Researcher: The target is a histidine kinase from Tetragenococcus halophilus, possibly a single domain of it: MAKRLEILVVCGNGAVTSTVVLNKIKDALQKEGIQAKITQKRVAEGAQALESKKFDLAVSTAGQNFAQDSDVPVLNGVPFLTGVGQESVISQIVELAND

The starting minibinder is: NRERKRAARKIKDIIKEYPDLDLIQKLGGAIVDYIENGKFDDAVKSVLYFEKNIKLDDDDSREAFLKIKDILMEVKRNQ

Here is the predicted structure of the unmutated complex.
């Protein structure tokens, strides 16, 4: 069953970093047939974003502290920059889509 | 392997030299972690993937990246 995921992408200072991660996630999920809506925020805005809207998961290159008061799963976004371990992160997103 | 450990130390120094470069901090940290966990091939794959797929827009980032790449490629050639 296809599920539309609400994904928060969080990166530190760079719009370039978060755009790269966002595009890699988008491409990977299209290959898996998963529909997703991706919201891009800097880490300083991450906690407020989680309070203002329901997300299924977050993908972060800036740690997990912004989500410490939330039940939202946080996945590591660095593999989308390095290409190493990218499939494992994608598999975890797929698992969350099937929940 | 002493060469790989030396490479990790050099890359840590580069990371400290460029503390405000977010992409370099993320890449360099991942590479050091791969080396220290015995995953040198993953470190090499990471630098090559990053070079092909990530565009760097500033001279300091390009300089730091090339230093990291050169360190890894020298060790790889000697293996």
């Amino acid at each position: 069953m296809a599920k539309r995921l609400e994904i928060l992408v969080v990166c530190g200072n760079g719009a370039v970093t978060s755009t790269v991660v966002l595009n890699k996630i988008k491409d990977a999920l299209q290959k898996e047939g998963i529909q997703a809506k991706i919201t891009q925020k800097r880490v300083a805005e991450g906690a407020q974003a989680l309070e203002s809207k329901k997300f299924d998961l977050a993908v972060s290159t800036a740690g997990q502290n912004f989500a410490q008061d939330s039940d939202v799963p946080v996945l590591n976004g660095v593999p989308f920059l390095t290409g190493v371990g990218q499939e494992s992160v994608i598999s975890q997103i797929v698992e969350l889509a099937n929940d | 392997n002493r060469e790989r450990k030396r490479a990790a130390r050099k890359i840590k120094d580069i990371i400290k030299e460029y503390p405000d470069l977010d992409l370099i901090q993320k890449l360099g940290g991942a590479i050091v972690d791969y080396i220290e966990n015995g995953k040198f091939d993953d470190a090499v794959k990471s630098v090559l993937y990053f070079e092909k797929n990530i565009k760097l827009d500033d001279d300091d980032s390009r300089e730091a990246f090339l230093k990291i790449k050169d360190i890894l490629m020298e060790v790889k050639r000697n293996q």

How does it sit?

Modeller: None of these binders has been made or tested, so structures and outcomes alike are predictions. On binder helix 2, Asp22 hydrogen-bonds to target Thr17, Leu23 rests against target Thr17 and Leu81, and Lys26 hydrogen-bonds to the backbone of target Thr61. Binder Tyr34, with Asp42, Ser46 and Tyr49 of helix 3, covers the target's stretch from Leu81 to Val84. Binder Ile54, in a loop, meets target Val20.

Researcher: What does Tyr49→Arg do to the binder?

Modeller: Predicted binding is much weaker. The tyrosine lies across target Leu81, Thr82 and Gly83, whereas the mutant has no reliable pose. A flexible, charged chain probably cannot replace a flat ring on this uncharged surface.

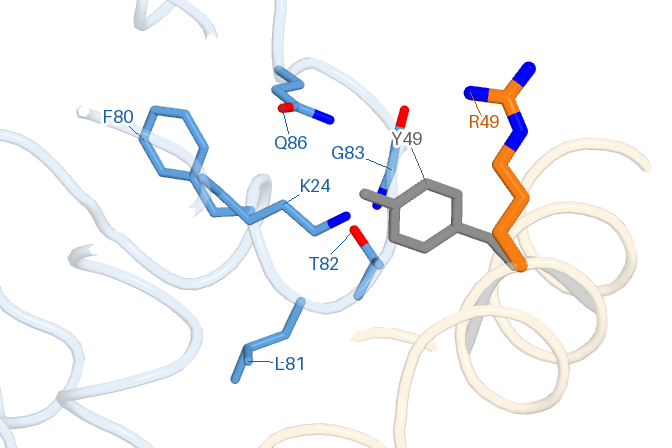
Tyr49→Arg overlaid on the earlier pose near target Leu81, Thr82 and Gly83, with the old side chain gray, the new one orange and target residues blue. Throughout, dashed lines are the polar contacts of just the one model drawn; a bond that most other predictions lack is treated as absent in the text.

Researcher: And Tyr49→Asn?

Modeller: It ranks lower, and its placement is also uncertain. Asparagine is neutral but short, so the two swaps together suggest that the ring's broad surface matters.

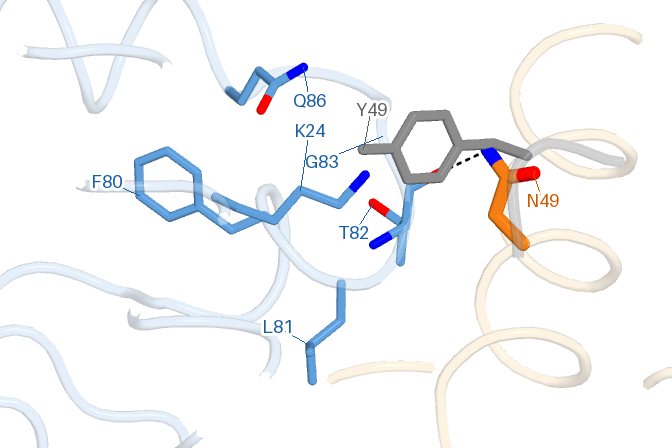
Tyr49→Asn beside target Leu81, Thr82 and Gly83.

Researcher: What about Phe50→His, next along helix 3?

Modeller: That comes out behind in the prediction. The phenylalanine only grazes target Leu81, yet with histidine the binder finds no dependable position. A more polar ring may suit that leucine poorly.

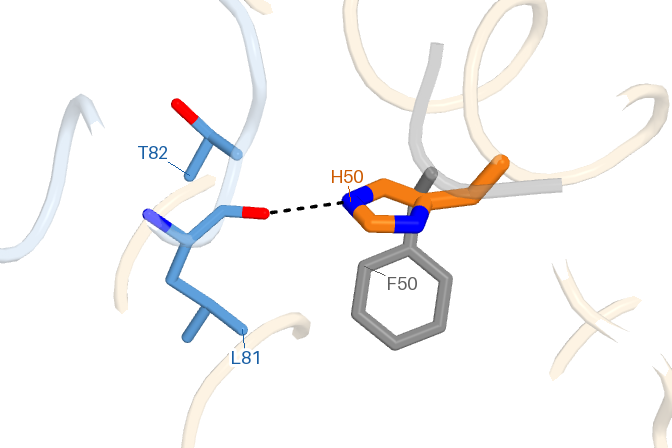
Phe50→His near target Leu81 and Thr82.

Researcher: How does Lys55→Leu fare in the binder's loop?

Modeller: Predicted binding is weaker, and the pose becomes doubtful. The lysine merely brushes target Val16, too little contact to explain the drop.

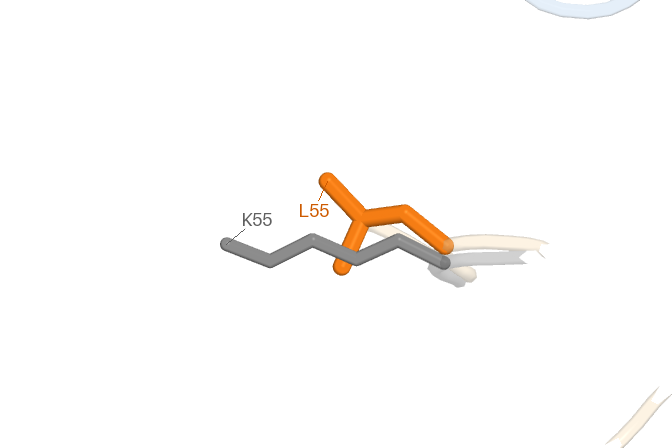
Lys55→Leu overlaid on the earlier pose, with no target residue close enough to draw.

Researcher: And its neighbour, with Ile54→Ala?

Modeller: This mutant ranks lower. Isoleucine makes a hydrophobic contact with target Val20, which alanine is probably too short to keep, and no clear binding arrangement emerges.

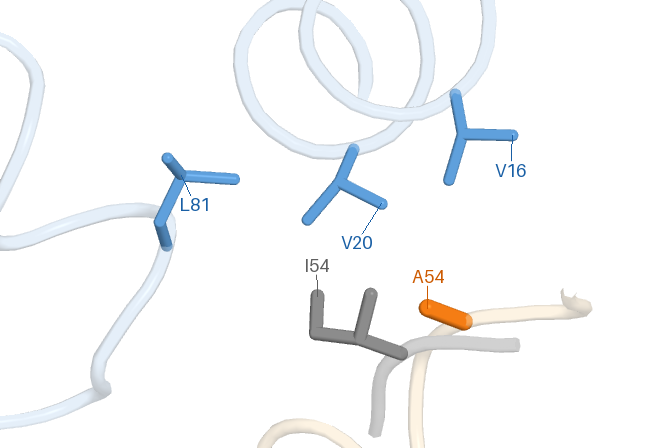
Ile54→Ala with target Val16, Val20 and Leu81.

Researcher: What happens with Ser46→Gly?

Modeller: Predicted binding is much stronger, making this the working design. Serine sits against target Thr82, while glycine only skims target Leu81, Thr82 and Val84. Meanwhile binder Tyr34 gains contact with target Thr82, and binder Phe50 settles onto target Leu81. Removing the side chain seems to let the larger residues close in.

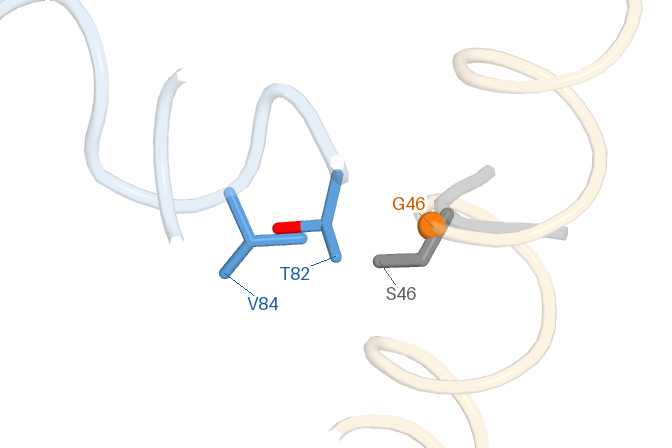
Ser46→Gly facing target Thr82 and Val84.

Researcher: With Gly46 in place, what does Ala30→Ser do?

Modeller: It falls far behind in the prediction. This helix 2 alanine lightly touches target Val78 and Thr82, and the serine mutant cannot be placed reliably. There may be little room for a hydroxyl, or no partner for it.

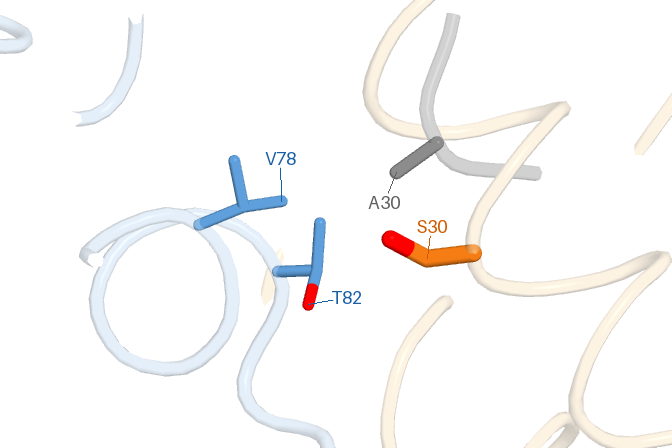
Ala30→Ser near target Val78 and Thr82.

Researcher: What about reversing a charge with Lys39→Glu?

Modeller: The ranking is about the same, so Lys39 stays. Neither side chain in this binder loop makes lasting contact with the target.

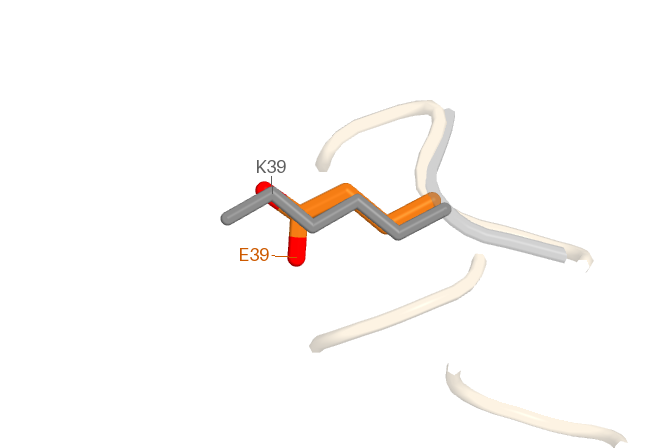
Lys39→Glu, with no target residue close enough to draw.

Researcher: And Ile54→Lys?

Modeller: It ranks far lower, without a trustworthy pose. Lysine has length, but brings a charge where isoleucine meets target Val20. Taken with the alanine swap, this suggests a need for both bulk and hydrophobicity.

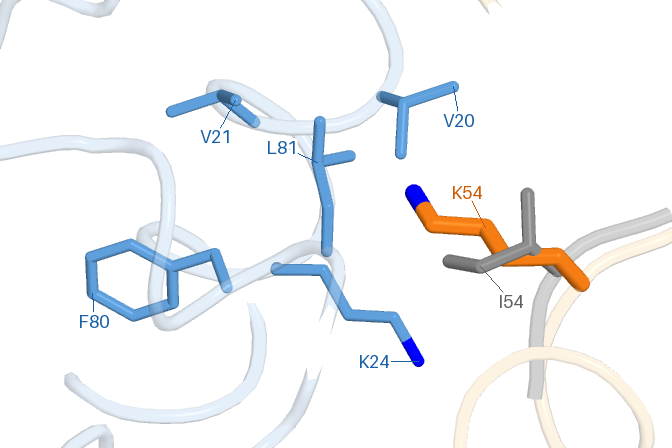
Ile54→Lys overlaid on the earlier pose near target Val20, Lys24 and Leu81.

Researcher: How does Tyr34→Arg turn out?

Modeller: Much weaker binding is predicted. In the working design, this helix 2 tyrosine hydrogen-bonds to target Thr82 and lies against both it and target Val84. The mutant's position is unresolved. Arginine can donate hydrogen bonds, but probably cannot reproduce the ring's fit.

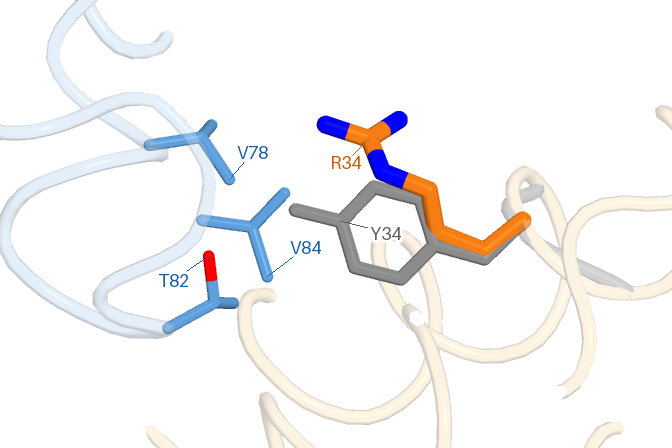
Tyr34→Arg overlaid on the earlier pose beside target Val78, Thr82 and Val84.

Researcher: What about Phe50→Met?

Modeller: The prediction puts it far behind, with no settled pose. The phenylalanine now rests on target Leu81. Since methionine is hydrophobic and histidine aromatic, this spot appears to prefer a ring that is also nonpolar.

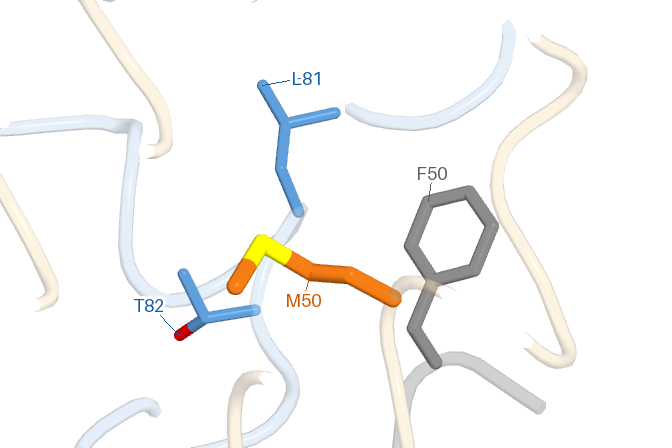
Phe50→Met near target Leu81 and Thr82.

Researcher: And Asp22→His on helix 2?

Modeller: That ranks far lower. Aspartate lies against target Gly14 and hydrogen-bonds to target Thr17. Histidine touches target Asn13 instead, and binder Leu23 loses target Val16. A compact hydrogen-bond acceptor likely fits this glycine-rich target loop better than a ring does.

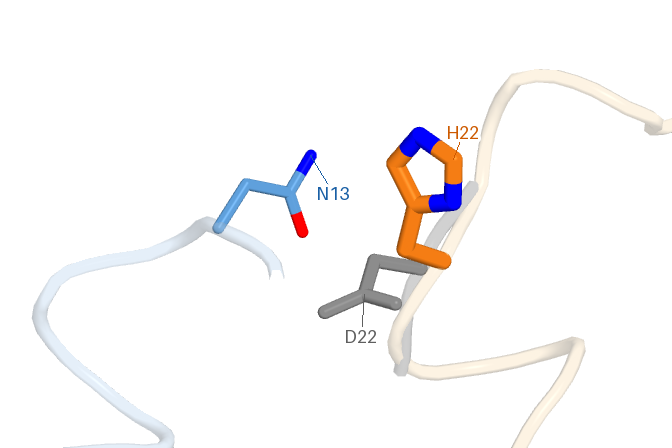
Asp22→His beside target Asn13, with the old binder overlaid on the new pose.

Researcher: What does Lys26→Ala do?

Modeller: Predicted binding is stronger, and Ala26 joins Gly46 in the working design. By this stage the lysine only skims target Gly12, Thr17, Thr61 and Leu81. Alanine still brushes target Thr17 and Leu81, and binder Asp22 gains a hydrogen bond to the backbone of target Val16. Trimming a long, loosely engaged side chain may help the helix seat against the target's loop.

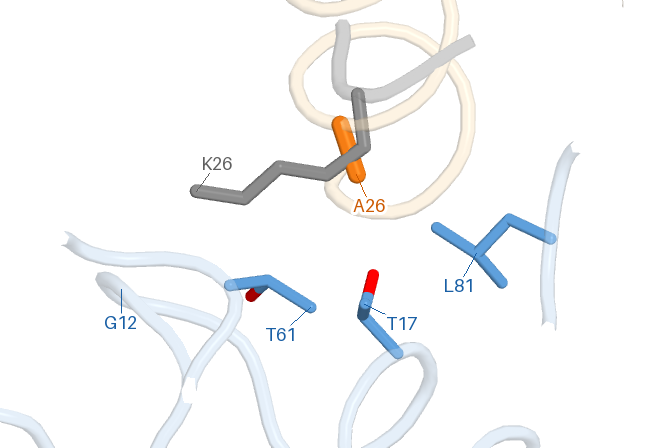
Lys26→Ala among target Gly12, Thr17, Thr61 and Leu81.

Researcher: How about Leu21→Ile?

Modeller: It comes out behind in the prediction. Neither residue touches the target consistently, but binder Asp22 loses its new bond to the backbone of target Val16. Isoleucine branches closer to the main chain, which could reshape the binder's loop.

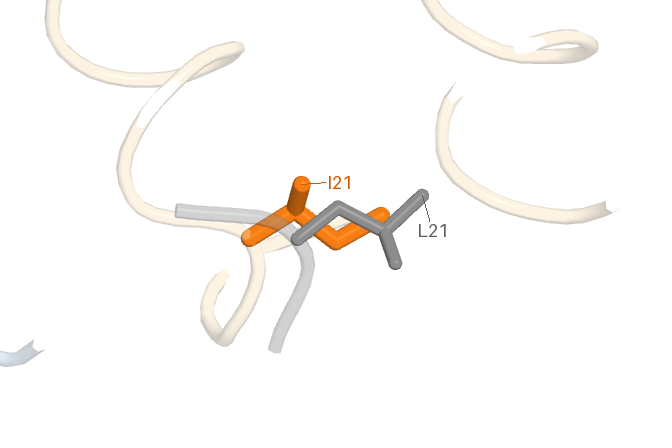
Leu21→Ile, with no target residue close enough to draw.

Researcher: And Lys39→Glu, this time alongside Ala26?

Modeller: Predicted binding is essentially unchanged, and the swap is not kept. The position stays out of the interface, although binder Asp22 and Ala26 pick up contact with target Asn13.

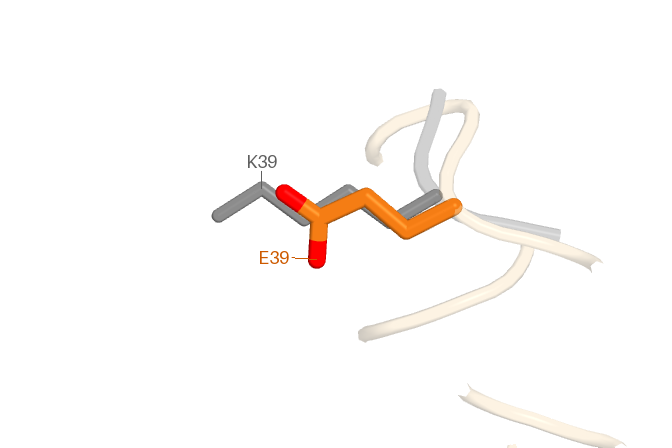
Lys39→Glu in the Ala26 design, with no target residue close enough to draw.

Researcher: What happens with Glu51→Asp on helix 3?

Modeller: It ranks far higher and becomes the working design. Neither residue holds a contact with the target, and the changes appear elsewhere. Binder Asp20 now rests on target Ala15 and forms backbone-to-backbone hydrogen bonds with target Ala15 and Val16. Binder Asp22 gives up bonds to the backbone of target Val16 and Thr17, and binder Leu23 leaves target Val16. The contacts don't explain how shortening residue 51 causes this rearrangement.

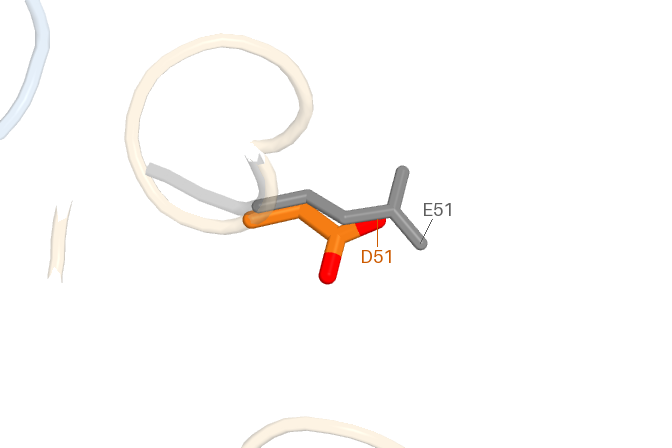
Glu51→Asp, with no target residue close enough to draw.

Researcher: And Asp20→Met?

Modeller: Predicted binding is much weaker. Methionine keeps none of the aspartate's contacts with target Ala15 and Val16. Binder Leu21 and Asp22 also lose their contact and backbone pairing, respectively, with target Val16, while binder Leu23 shifts from target Ser18 to Val16. The lost hydrogen bonds use the main chain, so aspartate may help by holding the binder's loop in shape.

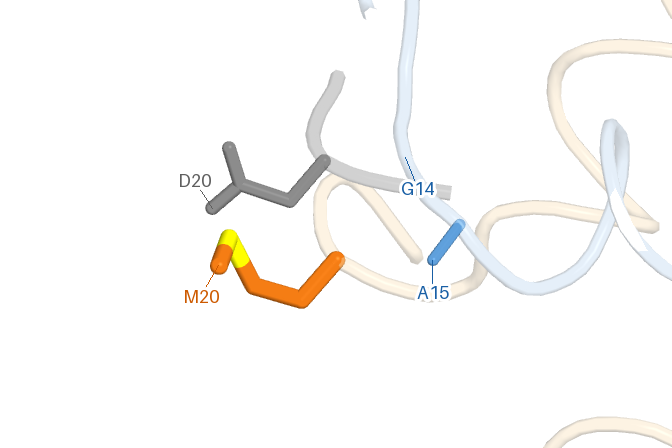
Asp20→Met near target Gly14 and Ala15.

Researcher: What about Ala26→Gln?

Modeller: It lands far behind in the prediction. Alanine now just grazes target Thr61, Val78 and Leu81, whereas glutamine presses against target Thr17. Binder Leu23 gains target Val20, but binder Ile54 loses target Leu81. Like the earlier lysine, a longer side chain seems to hinder the overall fit.

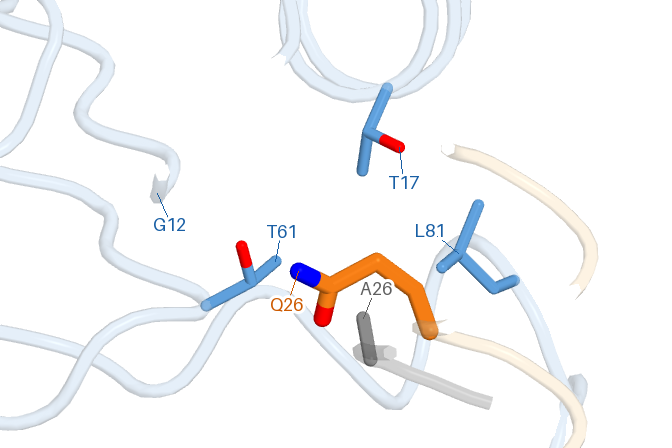
Ala26→Gln among target Gly12, Thr17, Thr61 and Leu81.

Researcher: Which design is best overall?

Modeller: The one carrying Lys26→Ala, Ser46→Gly and Glu51→Asp. It ranks far above the start, and its interface is predicted with confidence.

Its sequence is: NRERKRAARKIKDIIKEYPDLDLIQALGGAIVDYIENGKFDDAVKGVLYFDKNIKLDDDDSREAFLKIKDILMEVKRNQ

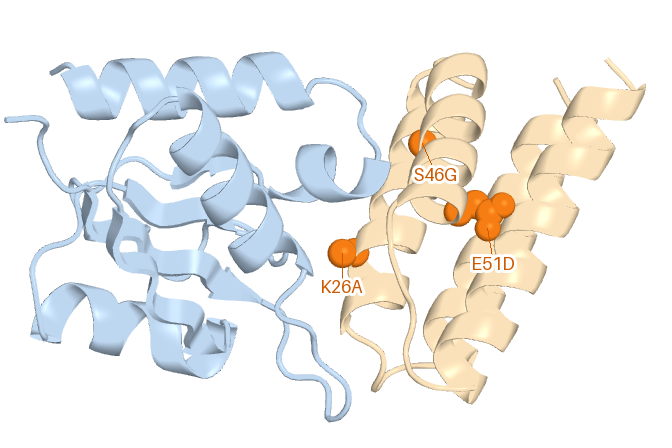
The final complex, with the target pale blue, the binder pale orange and side chains that differ from the start shown as orange spheres.

Researcher: So what does this target want from a binder?

Modeller: The predictions favor rings and hydrophobic bulk around the target's Leu81 to Val84. Binder Tyr34 covers target Thr82 and Val84, hydrogen-bonding to the threonine. Binder Tyr49 spans target Leu81 to Gly83 and hydrogen-bonds to target Lys24 and Gln86. Binder Phe50 rests on target Leu81, and binder Ile54 meets target Val20, Lys24 and Leu81.

At the target's loop from Gly12 to Ser18, they favor binder Asp20 and Asp22 for backbone pairing and a hydrogen bond to target Thr17, with binder Leu21 and Leu23 supplying nonpolar contact. Small residues suit the remaining close approaches, with alanine at binder positions 26 and 30 and glycine at 46. Aspartate is preferred at 51 for unclear reasons, while either charge is tolerated at 39.

The swaps to avoid, on these predictions, are those that put positive charge at binder positions 34, 49 or 54, shrink 49 or 54, replace Phe50, Lys55 or the residues from 20 to 22, add a hydroxyl at 30, or lengthen 26.